# Mutating a minibinder against NTF2-related export protein

The target was NTF2-related export protein from Caenogastropoda, possibly a single domain of it.

Target sequence: MAPPEPELKDKAEQADQAAKAFSDLYYEYFDKKRHAIKNLYHDSANLIWNGRAVSGKDAIVKFLEELPTSYTNLSSLDSQPVTESAFEGQTTVVVSTFGLVKYQDNKTQSFYQTFILSSQANVWKIVSDNYRFLEASSGAGT

Starting binder sequence: VDDDDEDIEMFLSFIFKLFDGIFNGDIKSSLKDMESKLEELRKSGISPSIYEILESVFESVKRLAQ

Computed backbone of the complex, before any changes:
């Protein structure tokens, strides 16, 4: 039974603001300055991009830079603290985003992306990135 | 003057401190430390657009923490 205390709700609202700031920076750089996105990723980060696994910062950056120019419009985001102490001495947060993206001349697509953020030398880095185009139930297959 | 690599590192350090203060510490004490950090960033020549994001999130969290 989770205690729904007012302090926890206030912390969630505060965390959503920090997650919004992160997401704003991420997609600004992803869409307009993708070369600089390398600095958002932990050296040992993993990316799963529509089921394709890419391991390590250098490989992730290369993979992302090879994607076409994109235009992203976020619809919503959530942030969640990880209550497990899976990482010794590190703060871990999950940020999930949902929105629309258009790659080059392709159809506008819905996507869902989940970042796991953790510290590296007291700097917040992406350690896990899972990106999925959402299924055509909302019209992508028509 | 502007170095996106360094600007992103400073941004992420600031955001990390916010999350850490929210979940693992006293957010009000963290906000005081971060107010000083924000002023240092302003003087550092960080990109104005990044600074504006940081200032906005700082003020929003400060307002929510009251």
């Amino acid at each position: 039974m989770a205690p729904p205390e007012p302090e926890l709700k206030d912390k969630a609202e505060q965390a959503d603001q920090a997650a919004k700031a992160f997401s704003d920076l991420y997609y600004e750089y992803f869409d307009k300055k993708r070369h600089a996105i390398k600095n958002l990723y932990h050296d040992s980060a993993n990316l799963i991009w529509n089921g394709r696994a890419v391991s390590g910062k250098d490989a992730i950056v290369k993979f992302l830079e090879e994607l076409p120019t994109s235009y992203t419009n976020l619809s919503s985001l959530d942030s969640q603290p990880v209550t497990e102490s899976a990482f010794e001495g590190q703060t871990t947060v999950v940020v999930s985003t949902f929105g629309l993206v258009k790659y080059q001349d392709n159809k506008t697509q819905s996507f869902y992306q989940t970042f796991i953020l953790s510290s590296q030398a007291n700097v917040w880095k992406i350690v896990s990135d899972n990106y999925r185009f959402l299924e055509a139930s909302s019209g992508a297959g028509t | 003057v502007d170095d996106d690599d360094e600007d992103i590192e400073m941004f992420l350090s600031f955001i990390f401190k916010l999350f850490d203060g929210i979940f693992n510490g006293d957010i009000k004490s963290s906000l005081k430390d971060m107010e000083s950090k924000l002023e240092e960033l302003r003087k550092s020549g960080i990109s104005p657009s990044i600074y504006e994001i940081l200032e906005s999130v700082f003020e929003s969290v400060k307002r929510l923490a009251q």

The structures and binding effects described here all came from computational predictions rather than measurements.

## Leucine 18 to isoleucine

In the binder's first helix, Leu18 rested against the target's Ala18. Changing it to isoleucine was predicted to destabilize the complex, so the starting sequence remained the working design.

Ile18 only grazed Ala18. The binder's Leu12, Phe19 and Phe23 also lost contact with target Phe22, Ala19 and Ala15, respectively, although Phe23 gained target Thr91. Branching closer to the backbone may have altered how the helix sat.

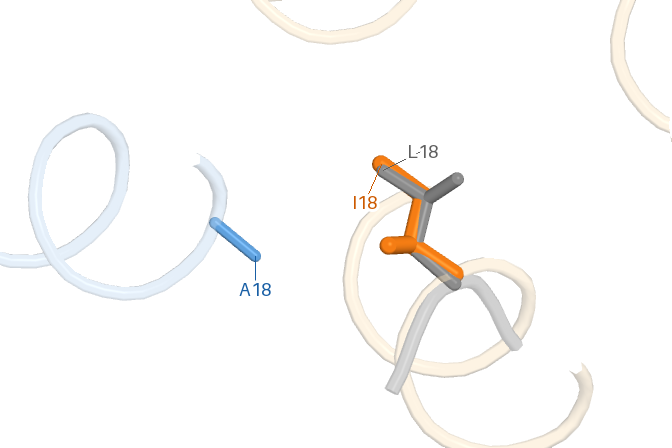
Leucine 18 to isoleucine beside target Ala18, with the old side chain in gray, the new one in orange and the target in blue. These views use one predicted model apiece and draw its polar contacts as dashes; the text counts only contacts that most of the models share.

## Aspartate 5 to tyrosine

Early in the first helix, the binder's Asp5 formed a salt bridge with target Lys38 and a hydrogen bond with target Asn39. Tyrosine here was predicted to stabilize the complex, and this mutant became the working design.

Tyr5 gave up those polar interactions but still lay against Asn39. Meanwhile, the binder's Asp3 took over the salt bridge and made a backbone hydrogen bond with Asn39, which may have compensated for the loss.

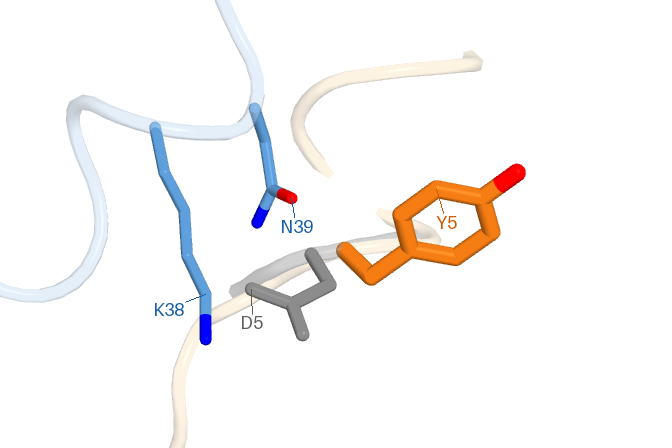
Aspartate 5 to tyrosine, with target Lys38 and Asn39.

## Aspartate 20 to serine

The binder's Asp20, late in the first helix, had no consistent partner on the target. Replacing it with serine left the predicted stability essentially unchanged, and the mutation was not kept.

Ser20 found no lasting partner either, though binder Leu12 regained a contact with target Trp124. The charge at position 20 apparently mattered little.

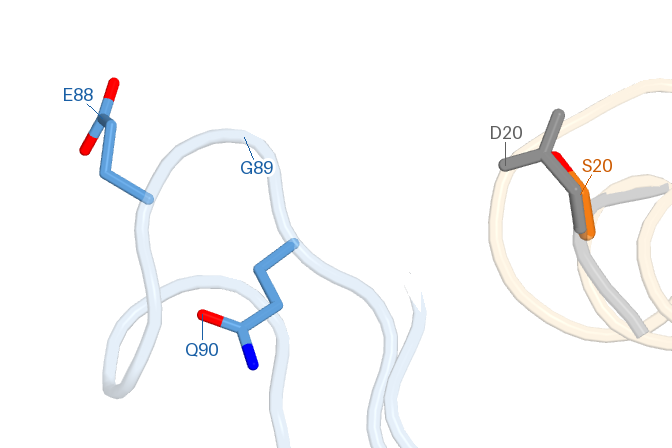
Aspartate 20 to serine, with target Glu88, Gly89 and Gln90.

## Isoleucine 27 to glutamine

Ile27, in the binder's second helix, only brushed the target's Gln14. Glutamine in its place was predicted to destabilize the complex severely.

The mutant could not be placed reliably on the target. So faint an original contact does not explain this, but isoleucine may have helped hold the binder's own helices together.

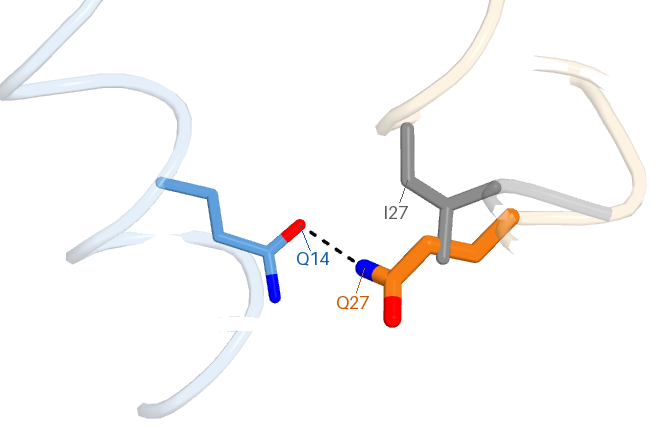
Isoleucine 27 to glutamine beside target Gln14.

## Phenylalanine 11 to leucine and isoleucine 22 to tyrosine

This mutant put leucine at 11 and tyrosine at 22, both in the first helix. The binder's Phe11 had touched target Ala21, Phe22 and Leu25, while its Ile22 met target Lys11 and Gln14, with a backbone hydrogen bond to the lysine. Together, the mutations were predicted to destabilize the complex greatly.

No trustworthy bound structure emerged. Leucine may have underfilled a hydrophobic patch, or tyrosine may have crowded its neighbors, but their effects could not be separated.

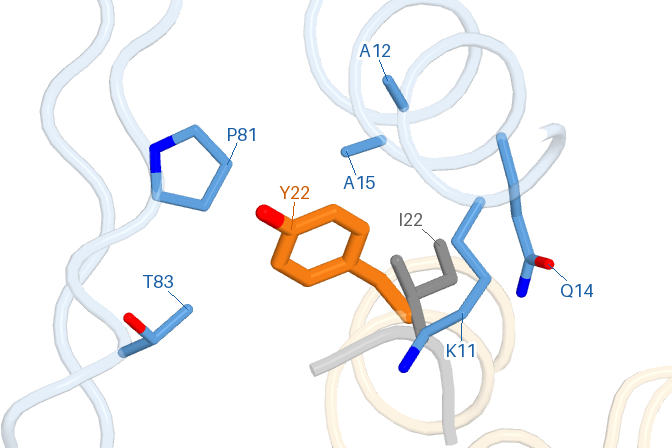
Isoleucine 22 to tyrosine, with target residues including Lys11, Gln14 and Ala15.

## Isoleucine 8 to valine and phenylalanine 16 to serine

Two first-helix side chains shrank, to valine and serine. The binder's Ile8 had sat among target Tyr29, Ala36, Asn39 and Leu40, and its Phe16 against target Ser119, Asn122 and Trp124. The pair was predicted to stabilize the complex, and both joined Tyr5 in the working design.

Val8 kept its neighbors except Ala36, while Ser16 touched Trp124 and hydrogen-bonded to its backbone. Binder Asp4 and Tyr5 also reached target His35, as binder Asp3 lost its contacts. The serine's hydrogen bond is a plausible contributor, though neither mutation was tested alone.

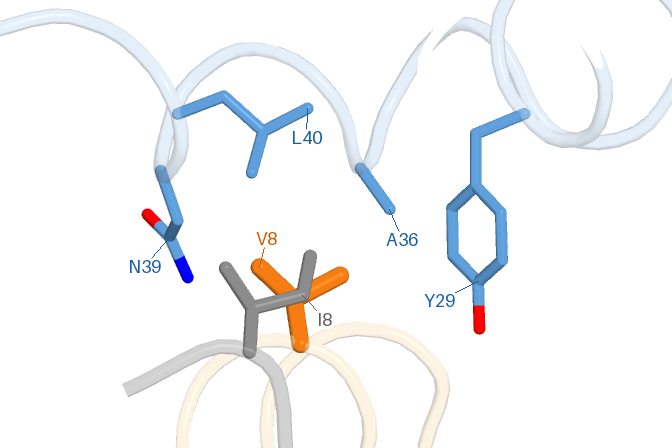
Isoleucine 8 to valine, with target Tyr29, Ala36, Asn39 and Leu40.

## Phenylalanine 23 to methionine

Near the end of the first helix, the binder's Phe23 contacted target Ala15, Pro81, Thr91, Val93 and Trp124. Methionine was predicted to leave the complex about as stable, and phenylalanine stayed.

Met23 held on to Pro81, Val93 and Trp124, suggesting that a flexible hydrophobic chain could stand in for the ring.

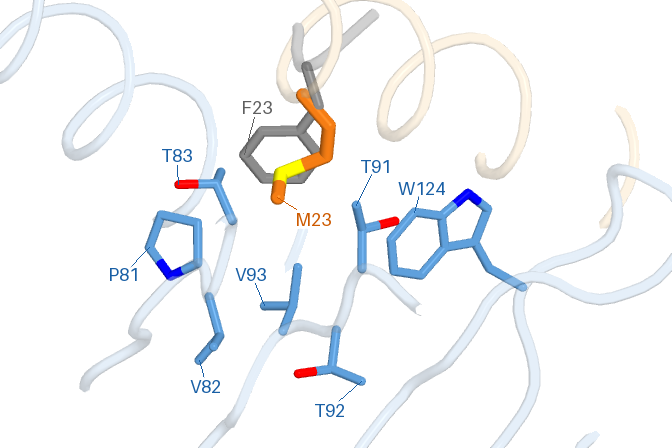
Phenylalanine 23 to methionine, with target residues including Pro81, Val93 and Trp124.

## Phenylalanine 23 to tyrosine

Tyrosine added a hydroxyl to the same binder ring, in the largely nonpolar patch around target Pro81 and Val93. This mutation was predicted to destabilize the complex.

Tyr23 kept the ring's contacts except target Ala15, and binder Val8 lost target Asn39. Methionine had shed Ala15 without penalty, so the likelier cost was accommodating a polar group on a rigid ring.

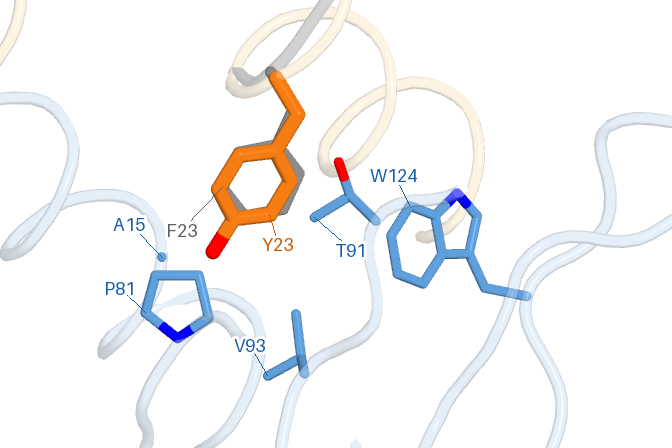
Phenylalanine 23 to tyrosine among target Ala15, Pro81, Thr91, Val93 and Trp124.

## Serine 16 to aspartate and isoleucine 22 to arginine

Aspartate replaced the binder's Ser16, which bonded to the backbone of target Trp124, and arginine replaced its Ile22, which lay against target Lys11, Gln14 and Ala15. The combination was predicted to destabilize the complex sharply.

The binding arrangement became uncertain. Aspartate cannot ordinarily donate a side-chain hydrogen bond as serine does, and arginine would bring positive charge near Lys11. Either could have been responsible.

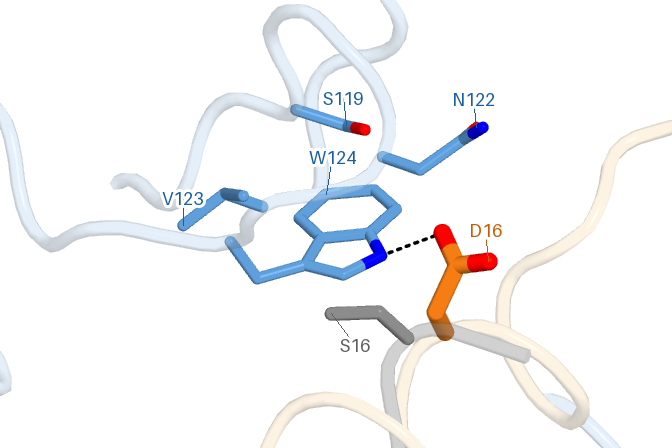
Serine 16 to aspartate, with target Ser119, Asn122, Val123 and Trp124.

## Aspartate 7 to tyrosine

Asp7, in the binder's first helix, made only glancing contact with target Tyr29. Mutating it to tyrosine was predicted to destabilize the complex substantially.

There was no dependable model of the bound mutant, and the original contacts offered no clear explanation for so large an effect.

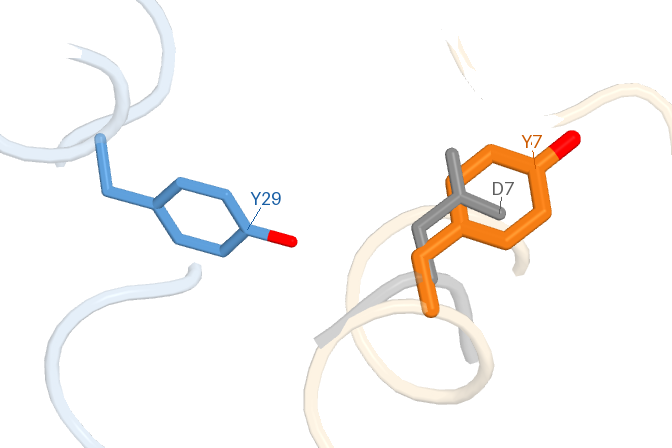
Aspartate 7 to tyrosine beside target Tyr29.

## Aspartate 4 to glutamine and leucine 18 to serine

The binder's Asp4 formed a salt bridge with target Lys33 and a hydrogen bond with target His35. Farther along the helix, its Leu18 covered target Ala18. Substituting glutamine and serine, respectively, was predicted to destabilize the complex strongly.

This mutant had no convincing position on the target. Losing the charge pair, the hydrophobic cover or both may have been the cause.

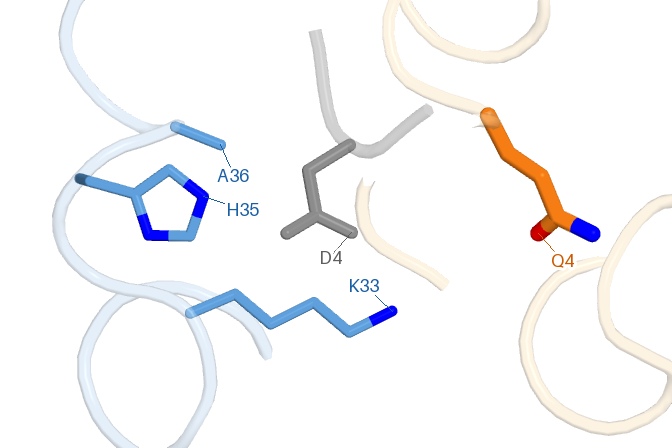
Aspartate 4 to glutamine, overlaid on the working design's pose, with target Lys33, His35 and Ala36.

## Isoleucine 50 to valine

From the third helix, the binder's Ile50 leaned on target Leu25 and Tyr29. Trimming it to valine was predicted to stabilize the complex, and Val50 entered the working design.

Valine touched the same residues, so the contacts alone did not account for the gain. Perhaps the shorter side chain fitted this hydrophobic surface with less strain.

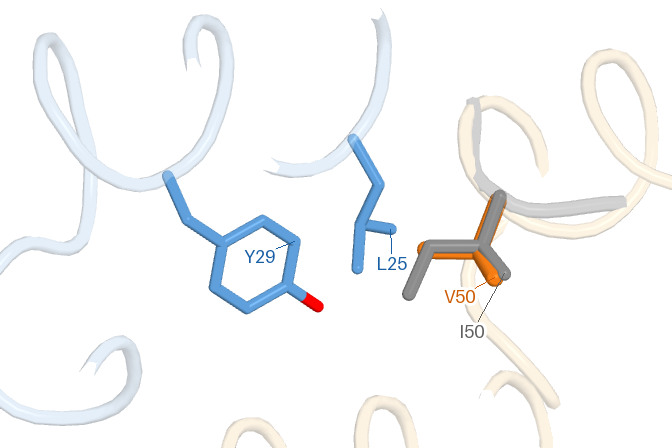
Isoleucine 50 to valine, with target Leu25 and Tyr29.

## Phenylalanine 11 to tryptophan and alanine 65 to glutamine

Tryptophan replaced the binder's Phe11, which sat on target Ala21, Phe22 and Leu25. Glutamine replaced its Ala65, which skimmed target Gln14 from the end of the third helix. These mutations were predicted to destabilize the complex and were dropped.

Trp11 kept Leu25 but traded Ala21 and Phe22 for target Tyr29 and Leu40, and nearby packing shifted. Gln65 remained peripheral. The larger ring seems the likelier cause, although it was not tested separately.

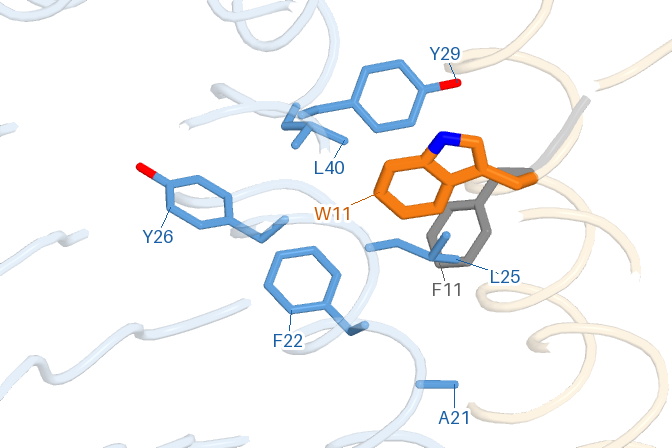
Phenylalanine 11 to tryptophan, with target Ala21, Phe22, Leu25, Tyr26, Tyr29 and Leu40.

## Phenylalanine 23 to methionine, with valine 50 in place

Methionine was tried again at binder position 23, where phenylalanine still touched target Ala15, Pro81, Thr91, Val93 and Trp124. It was predicted neither to stabilize nor to destabilize the complex appreciably, and was not adopted.

This time Met23 met Pro81 and Trp124 and made a backbone hydrogen bond with target Lys11. The site seemed to accept more than one nonpolar packing arrangement.

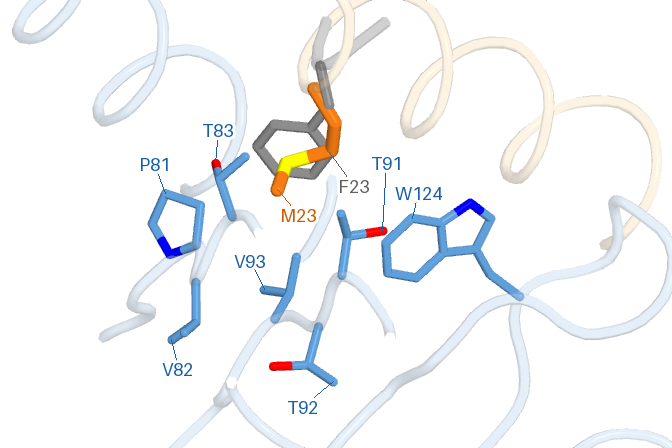
Phenylalanine 23 to methionine, with target residues including Pro81, Thr91 and Trp124.

## Aspartate 4 to histidine and serine 16 to lysine

Histidine took the place of binder Asp4, the salt-bridge partner of target Lys33, and lysine took that of binder Ser16, beside the backbone of target Trp124. Jointly they were predicted to destabilize the complex by a wide margin.

No reliable new contacts could be assigned. Histidine would forfeit the salt bridge, and lysine may have been too long to reproduce serine's hydrogen bond, but the share of each was unknown.

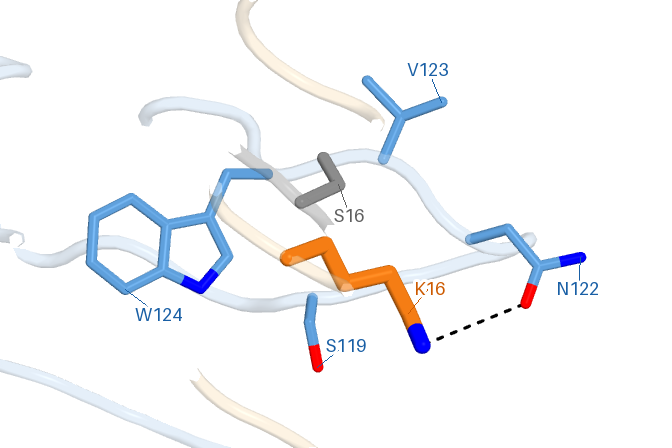
Serine 16 to lysine, with target Ser119, Asn122, Val123 and Trp124.

## Tyrosine 5 to phenylalanine and isoleucine 53 to valine

By now the binder's Tyr5 rested on target Lys38, while its third-helix Ile53 spanned target Ala21, Asp24 and Leu25. Paring them down to phenylalanine and valine was predicted to destabilize the complex greatly.

Phe5 moved to target His35 and Ala36, Val53 reached only Ala21, and binder Ser49 lost its hydrogen bond to target Glu28. Looser third-helix packing may have mattered, as may the relocated ring.

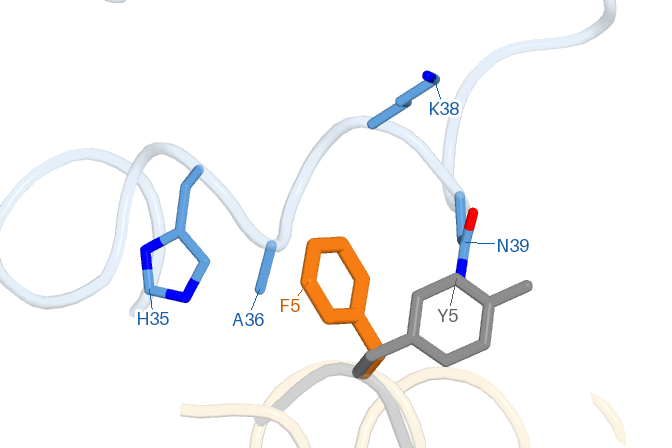
Tyrosine 5 to phenylalanine, with target His35, Ala36, Lys38 and Asn39.

## Phenylalanine 19 to methionine

Phe19, in the binder's first helix, nestled against target Ala18, Val93, Leu117 and Trp124. With methionine there, predicted stability hardly changed, and the working design kept phenylalanine.

Met19 retained those partners except Leu117, while binder Leu18 slipped off target Ala18. Methionine probably preserved enough hydrophobic coverage.

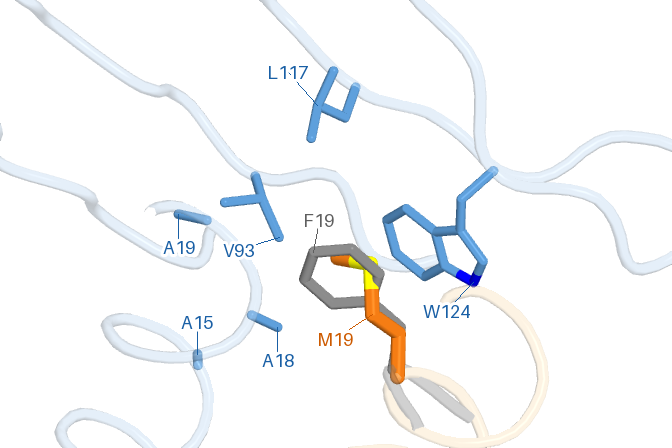
Phenylalanine 19 to methionine, with target residues including Ala18, Val93, Leu117 and Trp124.

## The final design

The best design combined aspartate 5 to tyrosine, isoleucine 8 to valine, phenylalanine 16 to serine and isoleucine 50 to valine. Together they were predicted to stabilize the complex greatly relative to the start, with a confidently modelled interface.

Final binder sequence: VDDDYEDVEMFLSFISKLFDGIFNGDIKSSLKDMESKLEELRKSGISPSVYEILESVFESVKRLAQ

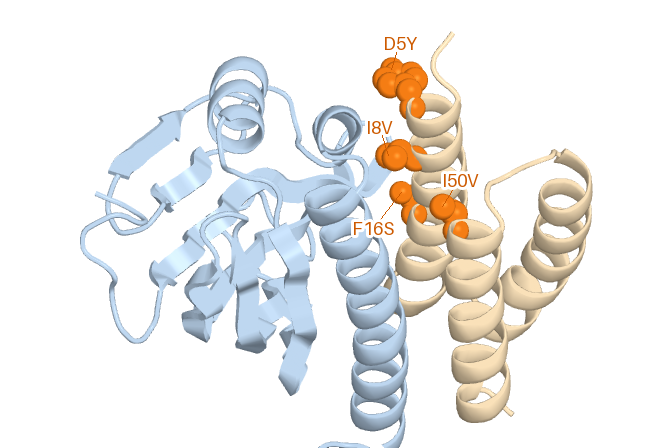
The final complex, with the target in pale blue, the binder in pale orange and the side chains that differ from the start as orange spheres.

## What this target wants from a binder

The predictions favored a hydrophobic face along the binder's first helix: Val8 and Phe11 against the target's Leu25, Tyr29 and Leu40 region, Leu18 and Ile22 along its stretch from Lys11 to Ala18, and Phe19 and Phe23 beside its Val93 and Trp124. Methionine was tolerated at either 19 or 23. On the binder's third helix, valine was preferred to isoleucine at 50, with Ile53 alongside it on target Leu25.

Around that face, the favored design had Asp4 paired with target Lys33, Tyr5 against target Lys38, and a small hydrogen-bonding serine at 16 for the backbone of target Trp124. The evidence for binder positions 4, 8, 11, 16, 22 and 53 came only from paired mutations, so those preferences are less certain.

The predictions argued against isoleucine at binder position 18, tyrosine at 7 or 23 and glutamine at 27, and more tentatively against charge at 16 or 22 and resizing the side chain at 11. Positions 7 and 27 added a broader caution: a residue that scarcely met the target was not necessarily free to change.